The target is an HTH marR-type domain-containing protein from Deinococcus.

Target sequence: MTPEQDQFIQRMTQVFEAQGAQRILGMLLGALLIHPEGQMNAQELQESLHVSRAAVSQGCTTLEQIGFIEKIRVKGERKSYYRIRPGVWERIALQGIKKLQMFVDVADYGLQLAPNSQLADMKSFFEYWQAAYPRILAEWHSTRKQP

Starting binder sequence: SRSLRMMRFMVDFVRKMAENSKDPEKKRNLERGAKGLSDEADEFEEFLKEHGGGEKKEDKKQAEAYMASFVFRLMFVLVINDN

Predicted complex (target, then binder):
Amino acid sequence: MTPEQDQFIQRMTQVFEAQGAQRILGMLLGALLIHPEGQMNAQELQESLHVSRAAVSQGCTTLEQIGFIEKIRVKGERKSYYRIRPGVWERIALQGIKKLQMFVDVADYGLQLAPNSQLADMKSFFEYWQAAYPRILAEWHSTRKQP
Amino acid sequence: SRSLRMMRFMVDFVRKMAENSKDPEKKRNLERGAKGLSDEADEFEEFLKEHGGGEKKEDKKQAEAYMASFVFRLMFVLVINDN
């Protein structure tokens, strides 16, 4: 890793940490994003980031579960490699939209108990954004395909 | 405003998630996420004070931008903390 690449990884780490993420997640994603081939095995990640094998293993498992990265096989290699999944940012946004349902559901539960204008507002707010963000994503895809 | 009250409610929700977390690292991460959301709510509050509660047409567009930014950050915090 060059000094410039290390600086990029640190900035990624800071961005993720500011969102409440574990530092290791930003470190791993930063390394994979800046790597010339866009893929690294666990040993390369340990050495490049100066972190323990356990930290890499846990962080990669978490990133796989979220959908940020995927494990791949490289021809002629017994070790698994990790890479950023294609379309990852849209994938993360869609997962976030699904998370908003918990607020709609809790508002519905409270409204079953009694009429409540604040709970009705809460439900409407999150239903609106659940509908709006997929349309925004579709518009973004449409503009990328236009010449 | 209704939007500001909703933002404050969501910050408290994330803080309660942190309080209920048994994993100290997850607790710290959720607390950091809640702080970021609270800071955005504070920025929106300052905007409302400076612009008469956001009643002007141009101010309504900016208020919507604050809400969209807040909701996007909330979604990201929930996804990266597996809740």

All complexes described here are computer models, and the binding outcomes drawn from them are predictions rather than measurements.

## Step 1: Leu78Met

Leu78, in the binder's third helix, rests against target Lys99 and Phe103. With methionine in its place, the modelled interaction is essentially unchanged, and the starting design remains the incumbent. Met78 keeps both partners and also reaches target Met102. The two side chains are hydrophobic and similar in size, so they probably do much the same job.

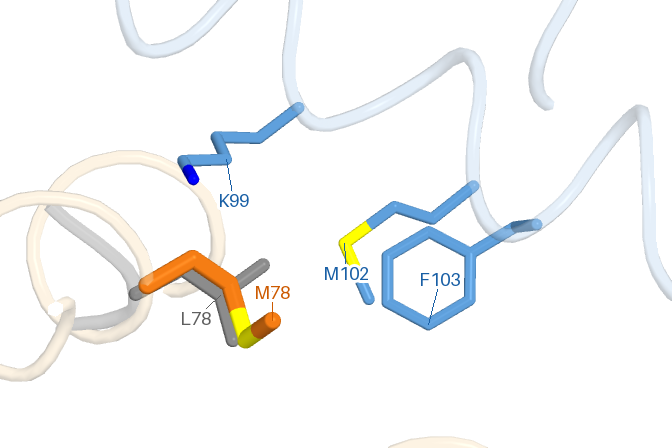
Leu78Met beside target Lys99, Met102 and Phe103, with the old side chain gray, the new one orange and the target's residues blue, as in all close-ups. Each close-up shows one of several predicted models, with close polar atoms joined by dashes; the text goes by what most predictions agree on, which may be fewer bonds.

## Step 2: Asn81Leu

Near the end of binder helix 3, Asn81 only grazes target Gly20. The calculation has no real preference between asparagine and leucine, so the incumbent stays. Leu81 lies against target Gly20 and Ala21, but other contacts disappear, including that of binder Phe76 with target Phe16. Gains and losses may cancel.

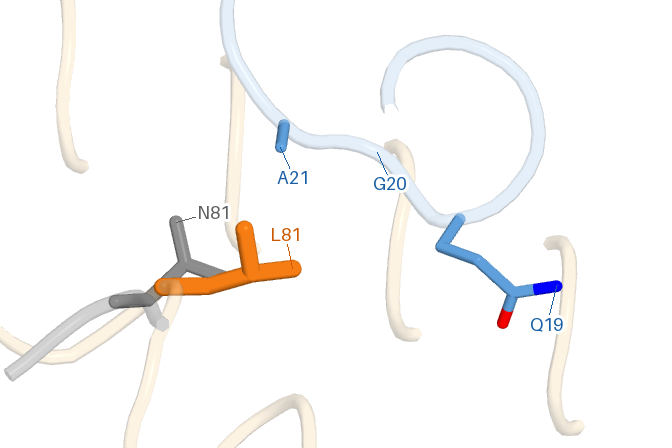
Asn81Leu near target Gln19, Gly20 and Ala21.

## Step 3: Met6Ile/Gly36Ser

Met6, in binder helix 1, touches target Asp121, Met122 and Phe125, while Gly36 in helix 2 has no consistent partner. The modelled interaction gets stronger, and both substitutions enter the new incumbent.

Ile6 retains the methionine's contacts and adds target Phe126. Ser36 hydrogen-bonds to target Gln19, as binder Arg73 ceases to, and binder Arg5 gains a salt bridge with target Asp121. Fuller hydrophobic packing and the new polar contacts could each help, but their contributions cannot be separated.

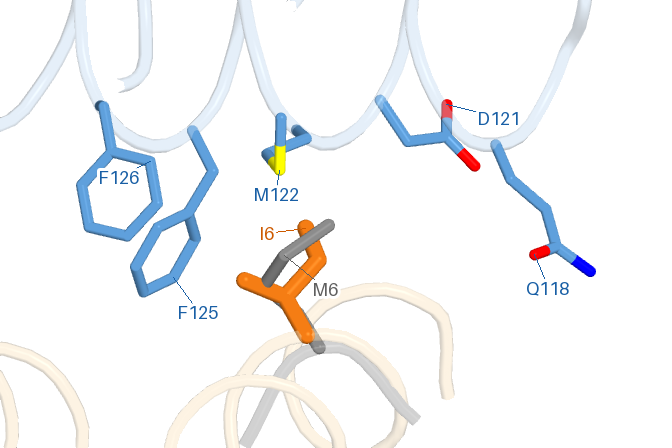
Met6Ile among target Asp121, Met122, Phe125 and Phe126.

## Step 4: Val79Tyr

Val79 in binder helix 3 sits against target Gln95 and Lys99. Tyrosine here is expected to reduce affinity and is not kept. It touches target Ile66, Ile92 and Gln95 and hydrogen-bonds to the Ile66 backbone, but leaves Lys99, while binder Ile80 loses target Phe68. The large ring probably disturbs its neighbour's fit, a reminder that a new hydrogen bond need not improve a design.

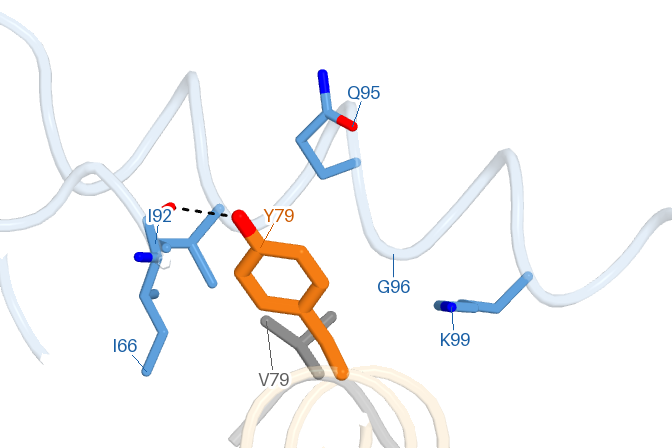
Val79Tyr with target Ile66, Ile92, Gln95 and Lys99.

## Step 5: Asn29Met/Val71Asp

Asn29 in binder helix 2 lies along target Gly20, Ala21 and Gln22. Val71 in helix 3 nestles among target Phe125, Trp129 and Tyr133. The pair is strongly disfavored by the calculation and is discarded.

The model cannot place this binder reliably, so there are no new contacts to read. Aspartate is the likelier culprit, since burying a carboxylate among aromatic rings strips it of water with little compensation, though Met29 may contribute.

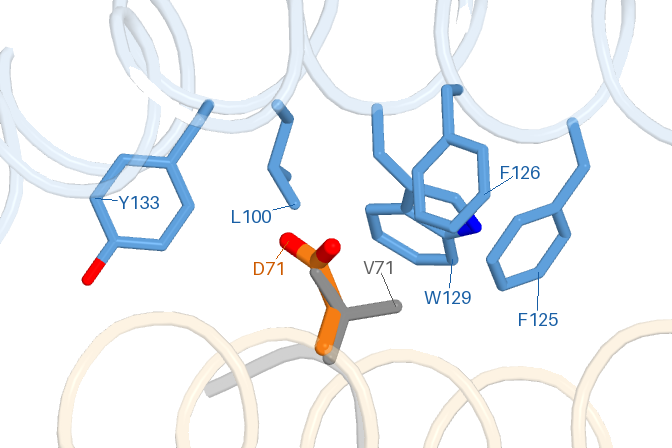
Val71Asp amid target Leu100, Phe125, Phe126, Trp129 and Tyr133.

## Step 6: Ile6Lys/Arg32His/Asn81Val

Binder Ile6 contacts target Asp121, Met122, Phe125 and Phe126. In the incumbent, Arg32 in helix 2 and Asn81 hydrogen-bond to the backbone of target Glu17 and Gly20, respectively. The modelled interaction gets much weaker, and the incumbent stands.

Lys6 forms a salt bridge with Asp121 but gives up the hydrophobic packing, and binder Arg5 loses its own bridge to that aspartate. His32 touches target Gly20, Val81 has no lasting partner, and both backbone hydrogen bonds are gone. One relocated salt bridge seems a poor return for these combined losses.

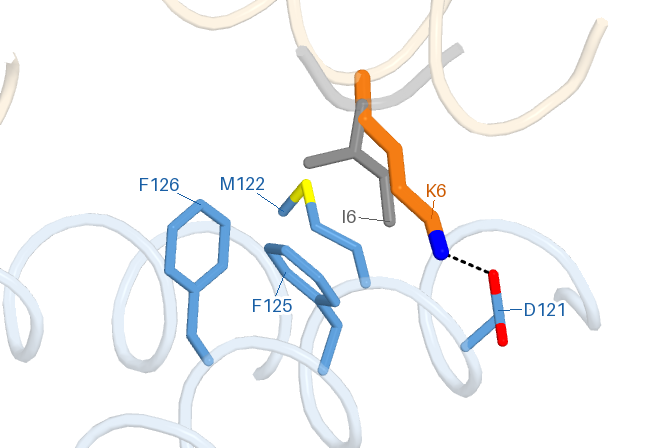
Ile6Lys beside target Asp121, Met122, Phe125 and Phe126.

## Step 7: Ile6Glu/Phe9Tyr/Asn29His

Binder Ile6 and its helix 1 neighbour Phe9 share target Met122, while Asn29 follows the target loop from Gly20 to Gln22. Together these substitutions are expected to reduce affinity sharply, and none is retained.

Glu6 brings a negative charge close to target Asp121 and loses Phe126, and Tyr9 no longer holds Met122. His29 does gain a hydrogen bond to the Gly20 backbone. Repulsion and poorer packing are plausible causes. Both charges have now fared badly at position 6, although always alongside other changes.

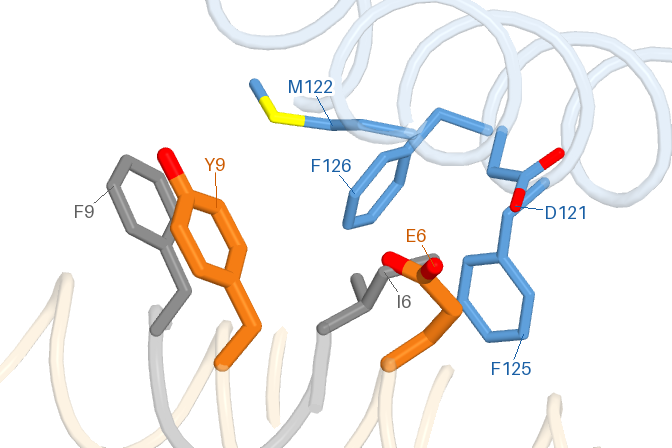
Ile6Glu and Phe9Tyr facing target Asp121, Met122, Phe125 and Phe126.

## Step 8: Asn29Tyr/Leu78Trp/Ile80Val

Binder Asn29 meets target Gly20 to Gln22, and Leu78 meets Lys99 and Phe103. Ile80, in helix 3, spans target Ala21, Leu25, Ile66 and Phe68. The calculation disfavors the combination, leaving the incumbent in place.

Tyr29 and Trp78 find no additional partners despite their bulk. The shorter Val80 loses Leu25 and Phe68, and binder Ile6 slips off target Met122. The cost might come from accommodating the larger rings, from the lost packing, or from both.

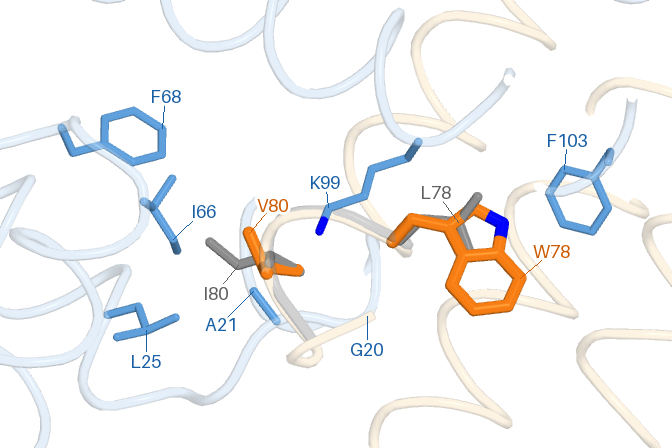
Ile80Val and Leu78Trp with target Ala21, Leu25, Ile66, Phe68, Lys99 and Phe103.

## Step 9: Glu64Lys/Phe76Leu/Ile80Ala

All three positions lie in binder helix 3. Glu64 hydrogen-bonds to target Tyr128 and leans on Trp129, Phe76 covers target Phe16, Gln19 and Ala21, and Ile80 fills the adjoining patch. A much weaker modelled interaction results, and the variant is dropped.

Lys64 keeps the hydrogen bond but leaves Trp129. Leu76 merely brushes target Ile92, and Ala80 retains only Ala21. Shrinking two neighbouring hydrophobic side chains at once probably leaves this surface poorly filled.

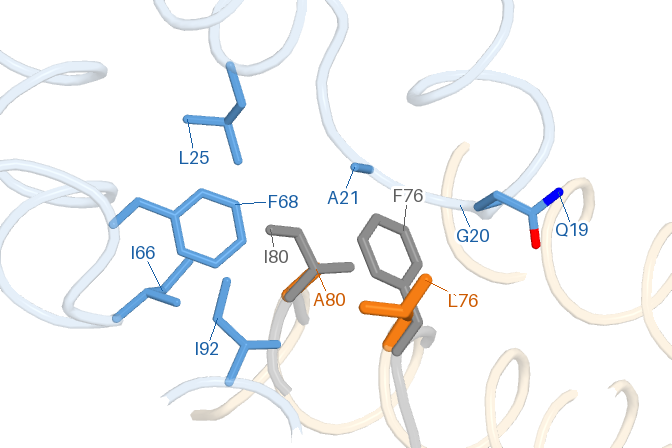
Ile80Ala and Phe76Leu near target Gln19, Ala21, Leu25, Ile66, Phe68 and Ile92.

## Step 10: Leu74Gln/Val77Phe/Val79Ile

In binder helix 3, Leu74 contacts target Phe126, Val77 lightly touches Gln19, and Val79 meets Gln95 and Lys99. Predicted affinity falls steeply, so the incumbent is kept. No dependable bound arrangement emerges. A polar amide facing Phe126 could be costly, as could added bulk at 77 or 79, but the cause remains unresolved.

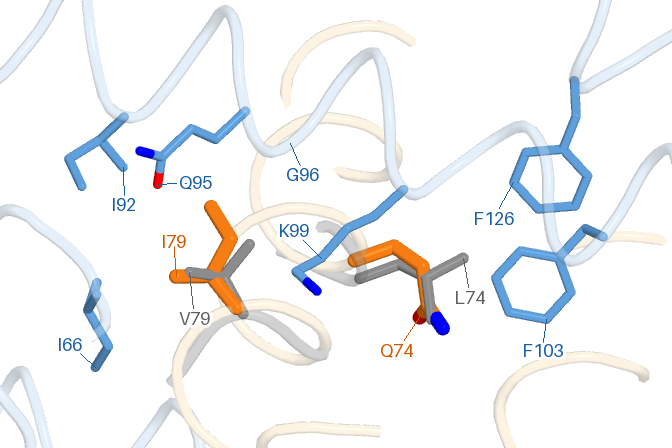
Val79Ile and Leu74Gln with target Ile92, Gln95, Lys99, Phe103 and Phe126.

## Step 11: Glu55Gly/Lys61Arg/Glu64Tyr

Neither Glu55, in a binder loop, nor Lys61, in helix 3, has a regular target contact. Glu64 engages target Tyr128 and Trp129. This set is favored by the calculation, and all three substitutions pass into the incumbent.

Tyr64 preserves the hydrogen bond to Tyr128 and now lies against both aromatic residues. Tyrosine suits such a site because it combines a broad ring with a polar tip. That is the most visible explanation, although Gly55 and Arg61, still without target partners, could act through the binder's own structure.

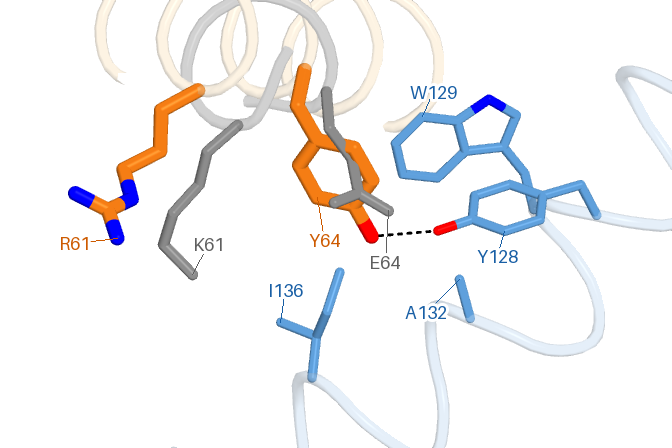
Glu64Tyr and Lys61Arg, shown with target Tyr128, Trp129, Ala132 and Ile136.

## Step 12: Tyr64Glu/Met75Leu

Binder Tyr64 sits against target Tyr128 and Trp129, and Met75 extends from helix 3 to target Gly96, Ile97, Leu100 and Tyr133. The substitutions greatly weaken the modelled interaction and are set aside.

The restored Glu64 hardly reaches either aromatic residue, and Leu75 loses Ile97 and Tyr133. Methionine's long, unbranched chain may enter a recess that leucine cannot, but with two sites changed, neither loss can take all the blame.

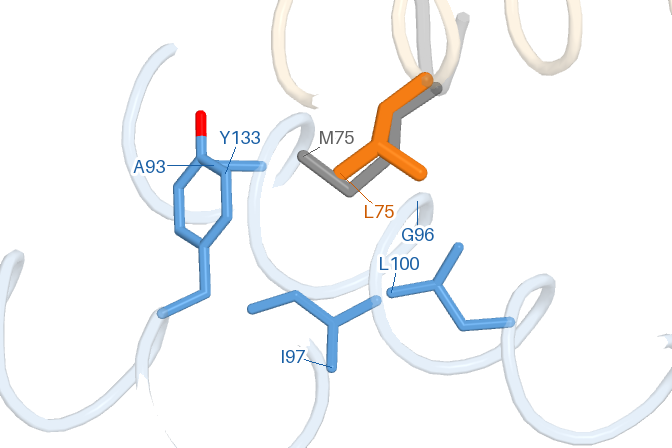
Met75Leu among target Gly96, Ile97, Leu100 and Tyr133.

## Step 13: Val71Leu

Binder Val71 is enclosed by target Phe125, Trp129 and Tyr133. Leucine adds just one carbon, and it is expected to reduce affinity greatly, so valine stays.

Leu71 keeps those partners and even adds target Phe126, so lost contacts do not explain the result. The likely reading is a tight pocket that the longer side chain overfills. Taken with step 5, this suggests that position 71 must be both nonpolar and compact.

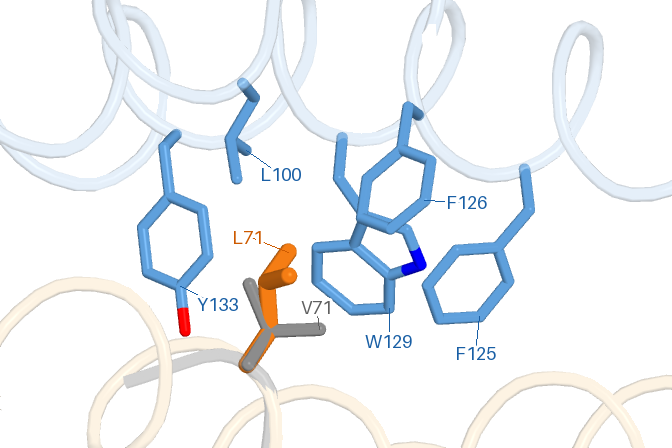
Val71Leu within target Leu100, Phe125, Phe126, Trp129 and Tyr133.

## Step 14: Arg5Asp

In this comparison, Arg5 of binder helix 1 makes only glancing contact with target Gln118. Reversing its charge leaves predicted affinity about the same, and the incumbent is unchanged. Asp5 has no persistent partner. The arginine's salt bridge to target Asp121, present in some models, therefore appears dispensable.

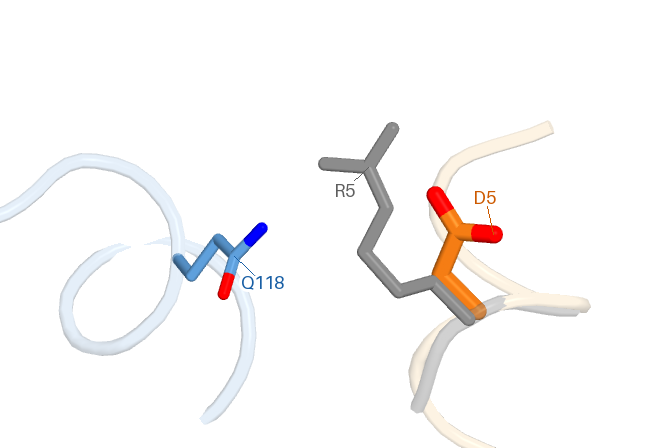
Arg5Asp near target Gln118.

## Step 15: Phe13Leu/Phe72Tyr/Ile80Val

Phe13 in binder helix 1 contacts target Phe103, Phe72 in helix 3 skims Tyr133, and Ile80 reaches Ala21, Leu25, Ile66 and Phe68. The modelled interaction holds roughly level, and the substitutions are not adopted.

Leu13 still meets Phe103. Tyr72 hydrogen-bonds to the backbone of target Trp89 and lies against Ile92 and Tyr133, while Val80 keeps only Ala21. Either the gains offset the loss, or valine at 80 costs little, so step 8 cannot simply be blamed on it.

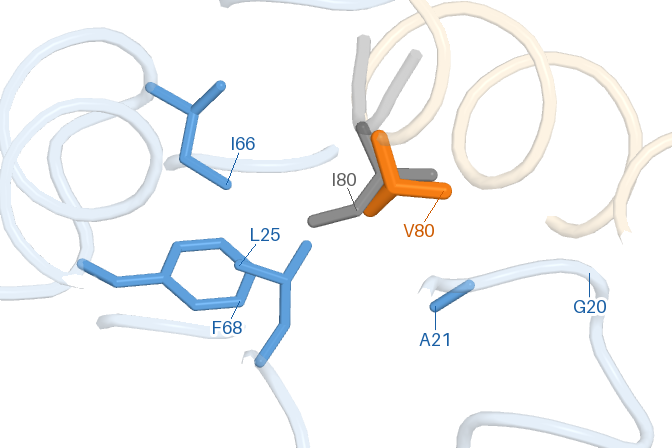
Ile80Val beside target Ala21, Leu25, Ile66 and Phe68.

## Step 16: Glu40Asn

Glu40, in binder helix 2, makes no sustained contact with the target. Asparagine is expected to enhance affinity, and this design becomes the incumbent. Asn40 has no target partner either, and binder Arg32 loses its hydrogen bond to the backbone of target Glu17. The contacts do not explain the gain, which might be an indirect effect of removing a charge.

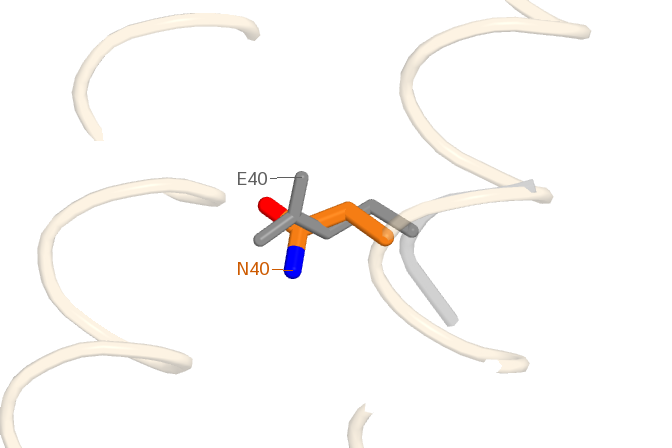
Glu40Asn, with no target residue close enough to be drawn.

## Step 17: Asp82Tyr

Asp82, just beyond binder helix 3, forms a salt bridge with target Lys99. The calculation rates tyrosine about equally, so aspartate remains. Tyr82 makes a backbone hydrogen bond with Lys99 and touches target Met102, while binder Ile80 loses target Leu25 and Ile66. The new contacts probably just replace what is given up.

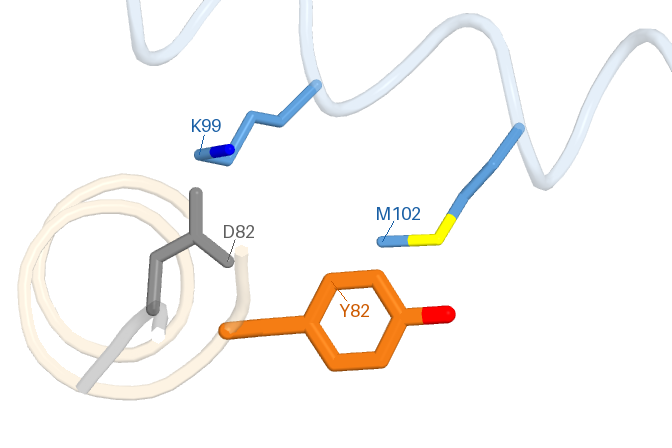
Asp82Tyr beside target Lys99 and Met102.

## What this target wants from a binder

The best design is the incumbent from step 16, carrying Met6Ile/Gly36Ser/Glu40Asn/Glu55Gly/Lys61Arg/Glu64Tyr. Its complex is modelled with confidence, and its predicted binding is much stronger than that of the starting design.

Final binder sequence: SRSLRIMRFMVDFVRKMAENSKDPEKKRNLERGAKSLSDNADEFEEFLKEHGGGGKKEDKRQAYAYMASFVFRLMFVLVINDN

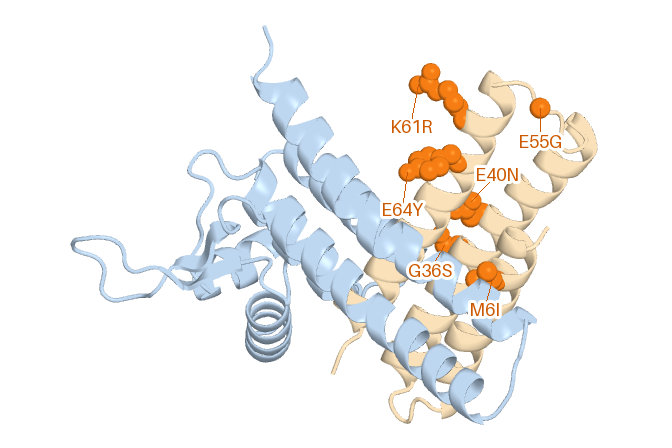
The final complex, with the target pale blue, the binder pale orange and the side chains that differ from the start as orange spheres.

The predictions favor a closely fitted hydrophobic face on binder helix 3. The clearest preferences, each tested alone, are for compact valine over leucine at 71, among target Phe125, Trp129 and Tyr133, and over tyrosine at 79. Combined substitutions support tyrosine at 64 against target Tyr128 and Trp129, leucine at 74 against Phe126, and methionine's reach at 75. They also support keeping Phe76 and Ile80 over the target surface around Ala21, though valine at 80 can be tolerated.

On helix 1, the favored designs place isoleucine at 6 and phenylalanine at 9 against target Met122. On helix 2, they carry Ser36, which hydrogen-bonds to target Gln19, and Asn40, whose benefit is unexplained. Binder positions 5, 78, 81 and 82 each accept an alternative with little predicted effect.

The calculations argue against charges at binder positions 6 and 71, against shrinking 76 and 80 together, and against enlarging side chains that already fit. Extra contacts, hydrogen bonds and salt bridges appear worthwhile only when the existing hydrophobic fit survives.